A tryptophan followed directly by two aspartates marks this site: a broad aromatic surface beside concentrated negative charge. It belongs to a cupin domain-containing protein from Hyphomicrobiales, and the binder facing it is a nanobody, a single antibody domain that reaches its target mainly through three loops, CDR1, CDR2 and CDR3. The structures and the outcomes below are all computed estimates; nothing here has been measured.

Target sequence: MTGASQTVITRAEERPREAWDDPAKGSVAWHTLFSADITPTDSLSAGIAILPPGGTNPPHRHAEAELYFILEGNGVLTVDGLESPVGKGAAIFIPGQAWHSLRNEGDAELRLFYVFPTGRFSDVIYEFSD
Starting binder sequence: QVQLQESGGGLVQAGSSLRLACAATGSTSNIRNMGWYRQAPGKQRGMVAIITRSGKTKYADSVKGRFTISRDNAKNTVYLQMNSLKPEDTATYYCHAQDLEISPDYHRMKDYWGQGTQVTVSS

Predicted starting complex, target first:
Amino acid sequence: MTGASQTVITRAEERPREAWDDPAKGSVAWHTLFSADITPTDSLSAGIAILPPGGTNPPHRHAEAELYFILEGNGVLTVDGLESPVGKGAAIFIPGQAWHSLRNEGDAELRLFYVFPTGRFSDVIYEFSD
Amino acid sequence: QVQLQESGGGLVQAGSSLRLACAATGSTSNIRNMGWYRQAPGKQRGMVAIITRSGKTKYADSVKGRFTISRDNAKNTVYLQMNSLKPEDTATYYCHAQDLEISPDYHRMKDYWGQGTQVTVSS
């Protein structure tokens, strides 16, 4: 890793839309805002995740804890089997290694800001349930 | 498109070592994670080891301390050094790779699997 970290100001519209190709990994899409993979930043990676109406981010886990902040819409969050309704303005802490999922049972888009405590998103190793 | 070819499997005695290799060919400039999974008779396929492009690793608890995953990004090749092999390590070992398919406004993370290589550990 070389080069000093810098202030970066950006928005989702300036980033490509990303998704898993495998439909078993749900219909979640995202825009990476900050990651050492693409920005001169460190320590954190972050982005905007989007669930279309009826969409899912199916059960998964990773070593890193994660923050969500719900920007728009409503959903049902499951963490280690416990369901919670979440909506605009909710701040959510998800412990590392916890199984979690999110579903959008509504007619509008669900949008959230997510943050990982690691500077490179490509270093977050996802594990999906069978 | 990415093609994965495993090599290095075989029949060995307990306590022996083996080194598996998996070479990725085709459109390989955007390969991200590579790894090894295994499936024993009567069991589901399970993760053995994963390595990110930057070298971060994750191991199944059952192989920690005995197996080491590594990769050569220039050759798009991932290796699994398997030491102190046990009969319980007997399985078909599958190479896995994630490839980031890049389009102007849309990127997709695709999964690719090798055909598998047999490792048999006799007592």

On the target, the trio is Trp20, Asp21 and Asp22. In the starting model, the binder's CDR3 runs along target residues Pro16 to Asp22, while CDR2 covers Asp123, Ile125 and Glu127. Each round changes the baseline, the best design so far, and a change is carried forward only if the result ranks better.

The first round changes two CDR3 residues of the starting design. Binder Arg108 packs against target Asp21 and forms a salt bridge with it; binder Asp111 pairs with target Lys25, though it also sits near the like-charged Asp22. Can you tell whether binding gets worse or better with R108Y+D111G?

Prediction: Much worse, most likely. Tyr108 still packs on Asp21 and reaches Ala19, but Gly111 has no steady contact. Binder Lys110 picks up a salt bridge to Asp21, evidently not enough to compensate. Losing two charged partners at once is a plausible cause, though the round cannot separate them. The baseline stays.

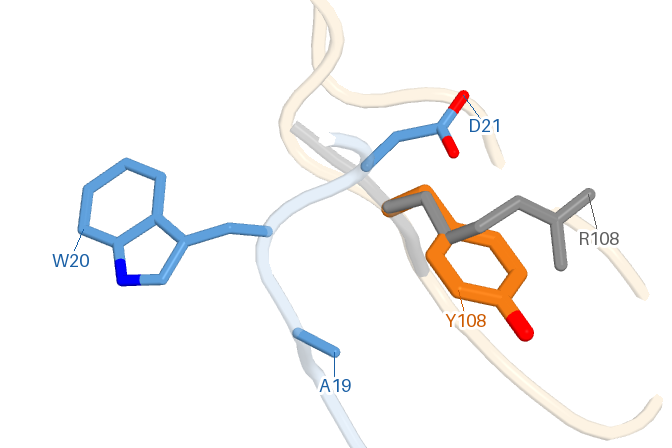
Close-up of R108Y with target residues Ala19, Trp20 and Asp21; the old side chain is gray, the new one orange and the target blue. Here and below, any dashes link polar atoms that lie close in one sampled model; some don't hold up in repeat predictions, and the text doesn't count them.

Next, one change falls in CDR2 and one in CDR3. Binder Lys58 packs on target Ile125 and pairs with Glu127; binder Tyr106 packs on target Arg17. Does K58R+Y106E undermine what the baseline already does well?

Prediction: No, it builds on it. Arg58 keeps both earlier contacts and adds a hydrogen bond to target Gln97, despite lying near the like-charged Arg61. Glu106 forms a salt bridge with Arg17, and that new pairing of opposite charges may well contribute. Both changes enter the baseline.

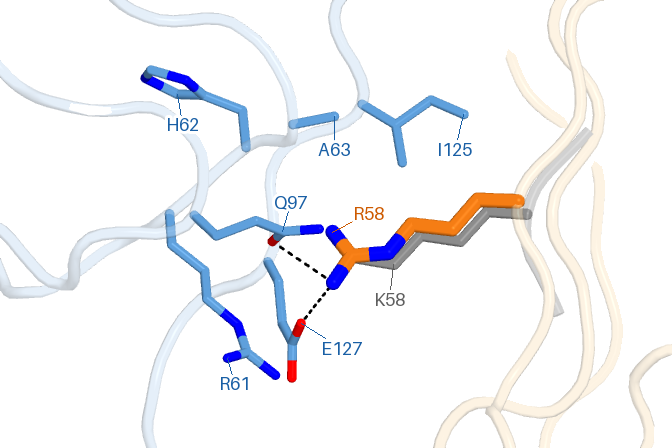
Close-up of K58R with target residues Arg61, His62, Ala63, Gln97, Ile125 and Glu127.

Attention returns to target Asp21. Binder Arg108 pairs with it and also hydrogen-bonds to the backbone of Trp20, while binder Lys110 packs on the same aspartate. Which direction does affinity move with R108N+K110G?

Prediction: Sharply downward. Asn108 and Gly110 graze the target at most, and binder Glu101 now lies near Asp21, negative beside negative. Removing two positive side chains from an acidic patch probably hurts, but the share of each is unknown. The baseline is unchanged.

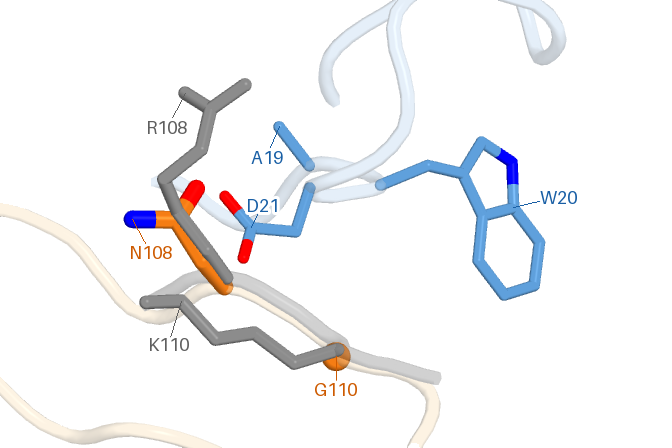
Close-up of R108N and K110G with target residues Ala19, Trp20 and Asp21.

Binder Ser54, in CDR2, hydrogen-bonds to target Asp123. Binder His107, in CDR3, packs on Pro16, and its backbone bonds to the backbones of Arg17 and Ala19. Does S54T+H107I weaken or strengthen the predicted grip?

Prediction: Neither; the grip is essentially unchanged. Thr54 keeps its hydrogen bond and adds packing on Asp123. Ile107 keeps the backbone bonds and also packs on Glu18, while binder Glu106 loses its packing on Arg17. These small exchanges may simply balance. Neither change is carried forward.

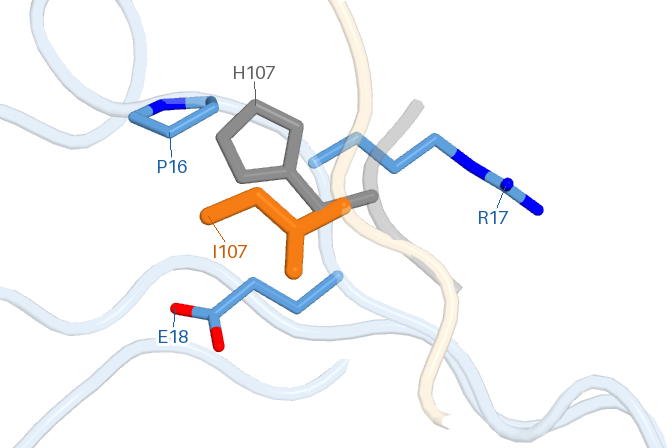
Close-up of H107I with target residues Pro16, Arg17 and Glu18.

S54T comes round again, now with two CDR3 changes. Binder Asp105 only brushes target Arg17; binder Met109 packs on Trp20 and shares backbone hydrogen bonds with Ala19 and Asp21. How does S54T+D105G+M109K stack up against the baseline?

Prediction: Roughly level. Thr54 keeps its bond to Asp123 and packs on Arg120 too. Gly105 gains a backbone bond with Arg17, and Lys109 retains its backbone bonds while packing on both Trp20 and Trp30. The preserved backbone pairing may help explain why so little moves. The baseline stands.

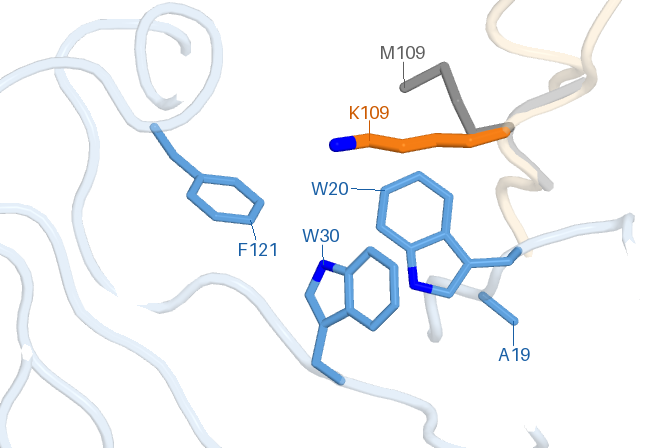
Close-up of M109K with target residues Ala19, Trp20, Trp30 and Phe121.

Now H107I returns with a different partner. Binder Asn33, in CDR1, makes only slight contact with target Ser122 and Ile125; His107 has the contacts already described. Is binding better or worse with N33G+H107I?

Prediction: Better, most likely. Gly33 touches nothing steadily, so little is lost there. Ile107 again packs on Pro16 and Glu18 with its backbone bonds intact, and binder Arg58 adds contacts to His62 and the backbone of Ile125. Those extra contacts may help, but isoleucine alone cannot take the credit, since it was level beside S54T. Both changes join the baseline.

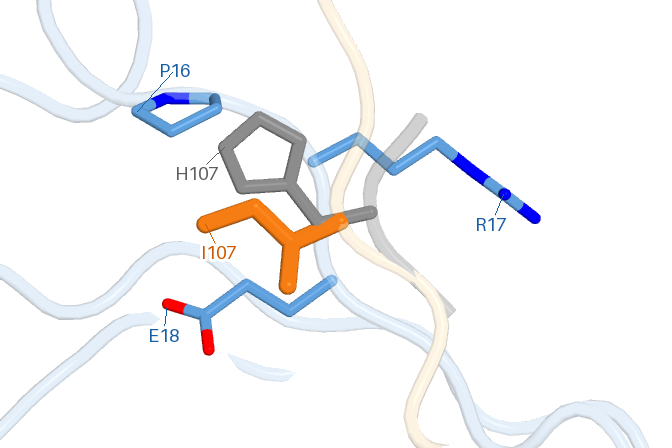
Close-up of H107I with target residues Pro16, Arg17 and Glu18.

Three binder residues change next. Lys56, in CDR2, pairs with target Glu64 and packs on Asp123; Ile107 packs on Pro16 and Glu18; Arg108 pairs with Asp21 and bonds to the backbone of Trp20. Does K56I+I107Y+R108N undermine the baseline's strengths?

Prediction: No, it keeps pace. Ile56 still packs on Asp123, Tyr107 holds every contact of its predecessor, and Asn108 keeps only packing on Asp21. The whole binder shifts, and Arg58 now pairs with Glu64, which may offset some of the lost charge pairing. The baseline remains.

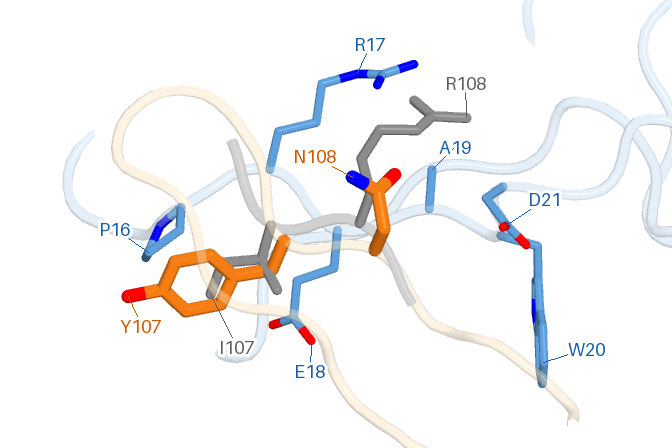
Close-up of I107Y and R108N with target residues Pro16, Arg17, Glu18, Ala19, Trp20 and Asp21.

This round touches all three loops. Binder Arg32, in CDR1, packs on target Ser122 and hydrogen-bonds to the backbone of Phe121. Lys56 pairs with Glu64, and Glu106 with Arg17. Which way does affinity go with R32G+K56R+E106D?

Prediction: Downward, by a large margin. Arg56 and Asp106 preserve their salt bridges, but Gly32 has no steady contact. The missing arginine side chain is the likeliest culprit, although the three changes came together. None is kept.

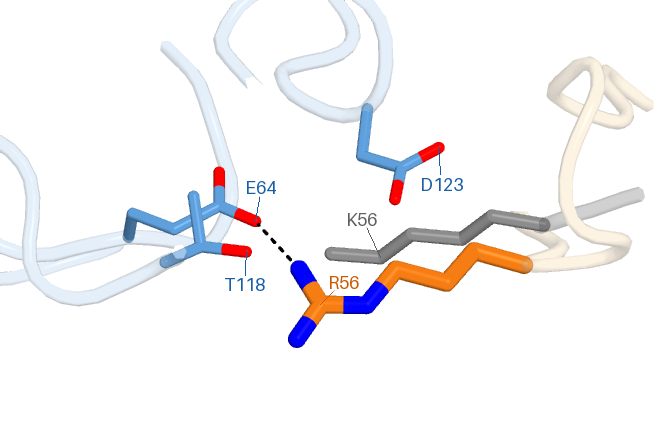
Close-up of K56R with target residues Glu64, Thr118 and Asp123.

Two familiar changes now meet the current baseline. Binder Ser54 hydrogen-bonds to target Asp123; Met109 packs on Trp20 and Trp30, with backbone bonds to Ala19 and Asp21. Does S54T+M109K weaken or strengthen the grip?

Prediction: Weakens it, severely. The model finds no placement it can trust, so there are no new contacts to interpret. The same pair, accompanied by D105G, was level on an earlier baseline, and the contacts do not explain the difference. The baseline holds.

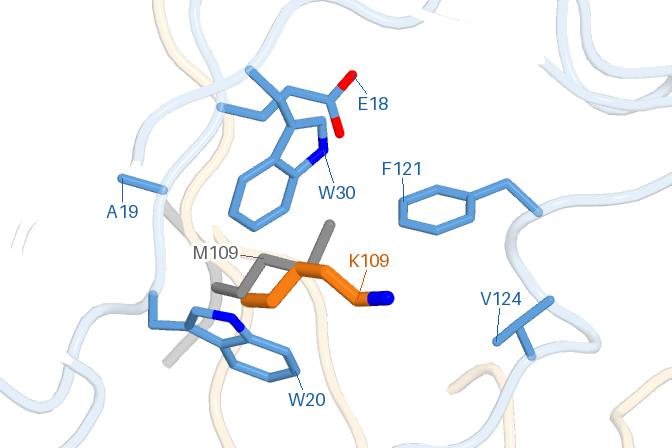
Close-up of M109K with target residues Glu18, Ala19, Trp20, Trp30, Phe121 and Val124.

M109K appears once more, beside a change at Arg108, the binder residue paired with target Asp21. Met109 still covers the two tryptophans. How does R108V+M109K compare with the baseline?

Prediction: Far behind it. Again no dependable placement emerges. Valine cannot offer Asp21 a positive charge, which may contribute, but the effect of the lysine is not separable here. Both changes are dropped.

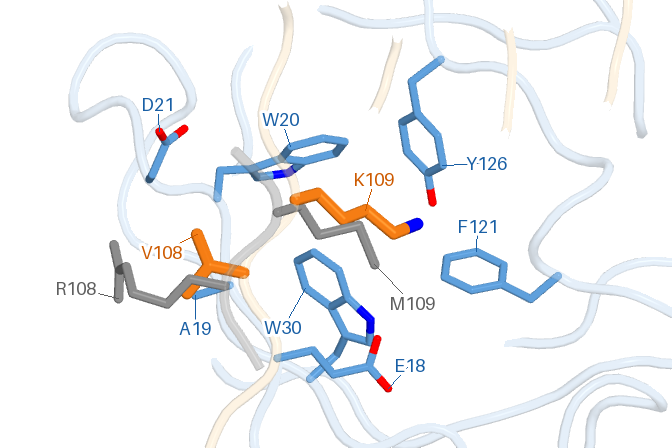
Close-up of M109K and R108V with target residues Glu18, Ala19, Trp20, Asp21, Trp30, Phe121 and Tyr126.

Two neighbors near the end of CDR3 follow. Binder Lys110 packs on target Asp21, and binder Asp111 pairs with Lys25 while lying near Asp22. Is binding to the target worse or better with K110R+D111H?

Prediction: Much worse, most likely. The placement is once more unreliable. Arginine keeps the positive charge at 110, whereas histidine cannot supply the negative charge that faced Lys25, a possible reason for the drop. The baseline stays put.

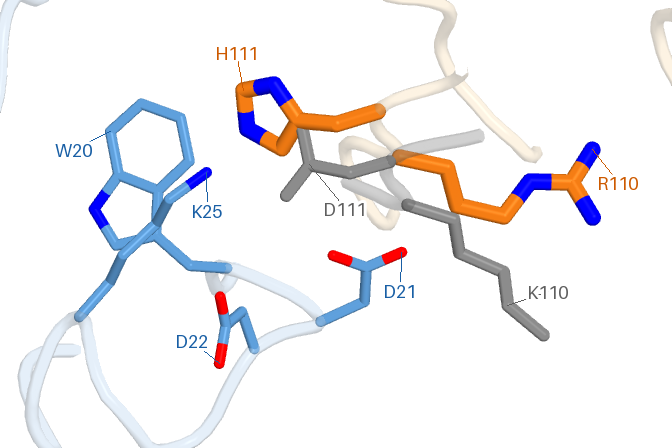
Close-up of D111H and K110R with target residues Trp20, Asp21, Asp22 and Lys25.

Position 33 in CDR1 is reopened. Binder Gly33 has no steady contact, nor does Pro104 in CDR3; Ser54 holds its hydrogen bond to target Asp123. Does G33Q+S54T+P104V undermine what works?

Prediction: No, it builds on it. Gln33 hydrogen-bonds to the backbone of Ser122 and Val124 and packs on Ile125. Thr54 keeps its bond and packs on Asp123, while Val104 still touches nothing steadily. The polar reach of glutamine offers a reasonable explanation, not a proven one. All three changes enter the baseline.

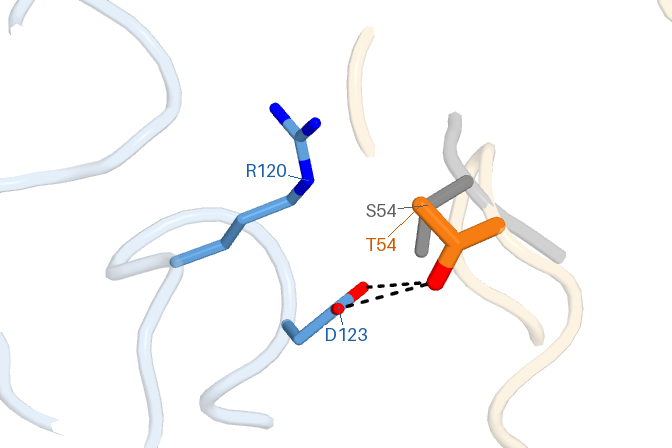
Close-up of S54T with target residues Arg120 and Asp123.

Next come three contacting binder residues: Arg32 packs on target Ser122, Asp105 shares a backbone hydrogen bond with Arg17, and Lys110 packs on Asp21. Where does affinity move with R32G+D105E+K110N?

Prediction: Steeply downward. No trustworthy placement results. Two long side chains, at 32 and 110, give way to shorter ones, perhaps leaving too little hold, but the round isolates neither. The baseline is retained.

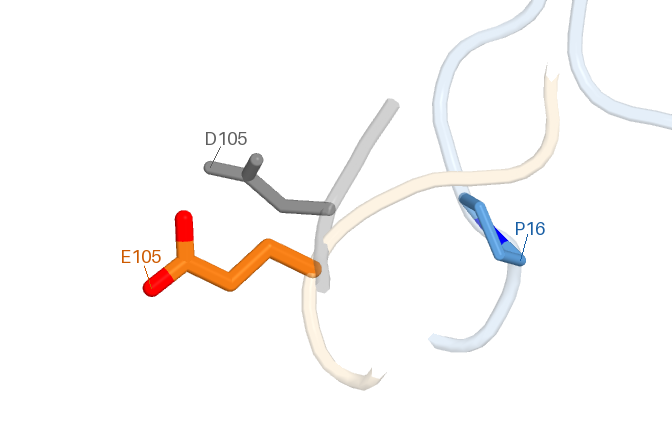
Close-up of D105E with target residue Pro16.

Two central CDR3 residues change together. Binder Ile107 packs on target Pro16 and Glu18, with backbone bonds to Arg17 and Ala19; binder Arg108 packs on and pairs with Asp21. Does I107F+R108V strengthen or weaken the grip?

Prediction: Weakens it. Phe107 reproduces the isoleucine's contacts, while Val108 packs on Asp21 without a salt bridge. That lost charge pair is a likely factor, although R108N stayed level in other company. The baseline survives.

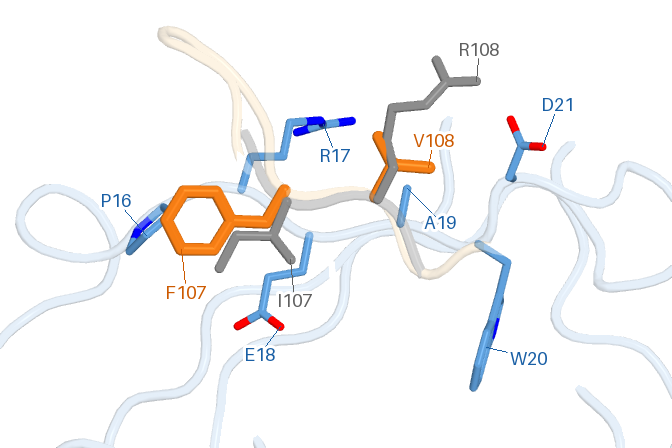
Close-up of I107F and R108V with target residues Pro16, Arg17, Glu18, Ala19, Trp20 and Asp21.

Back in CDR2, binder Arg58 packs on target Ile125, pairs with Glu127 and hydrogen-bonds to Gln97. In CDR3, binder Gln98 scarcely meets Trp20. How does R58N+Q98L stack up?

Prediction: Roughly level. Asn58 keeps only the packing on Ile125, but Leu98 packs on Trp20 and Arg32 gains contacts with Phe121 and Val124. Those gains may offset the lost charge pair. Neither change is adopted.

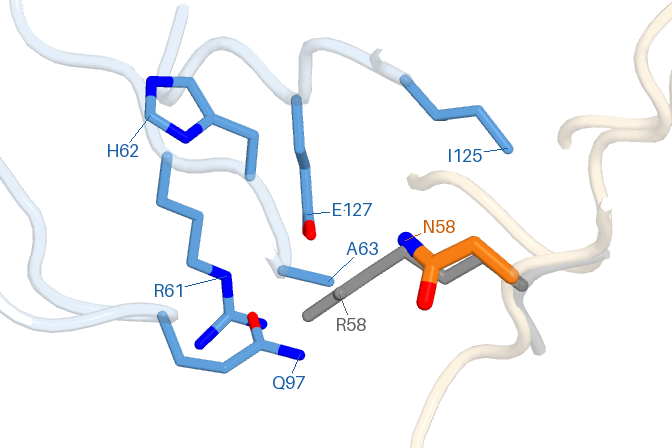
Close-up of R58N with target residues Arg61, His62, Ala63, Gln97, Ile125 and Glu127.

The best design overall is therefore the one created by G33Q+S54T+P104V, on top of the earlier K58R+Y106E and H107I. It is predicted to bind far better than the starting design.

Final binder sequence: QVQLQESGGGLVQAGSSLRLACAATGSTSNIRQMGWYRQAPGKQRGMVAIITRTGKTRYADSVKGRFTISRDNAKNTVYLQMNSLKPEDTATYYCHAQDLEISVDEIRMKDYWGQGTQVTVSS

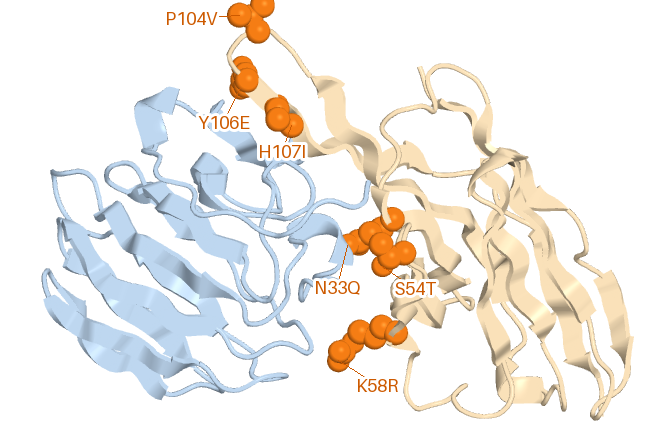
The whole final complex, with the target pale blue, the binder pale orange and the side chains that differ from the start shown as orange spheres.

What does this target want from a binder? Around target Asp21, the predictions favor arginine at binder position 108 and lysine at 110. Every replacement tried at 110, even arginine, came with a large drop, always in company; at 108 most did, but asparagine once held level. An acid at 111, facing Lys25, also looks worth keeping, and an acid at 106 suits Arg17.

Position 107 accepts isoleucine or tyrosine while its backbone bonds persist; phenylalanine was tried only beside R108V, in a round that lost ground, so it remains unresolved. Met109 covers the tryptophans well, and lysine there is a gamble: level once, far worse twice.

On the other side, the predictions favor a long arginine at 32, a polar glutamine at 33 and a small hydroxyl residue at 54 to meet Asp123. Arginine at 58 is useful but apparently replaceable. Above all, avoid stripping charge from the residues facing Asp21 and Lys25, and treat each lesson as provisional, because the changes always came in groups.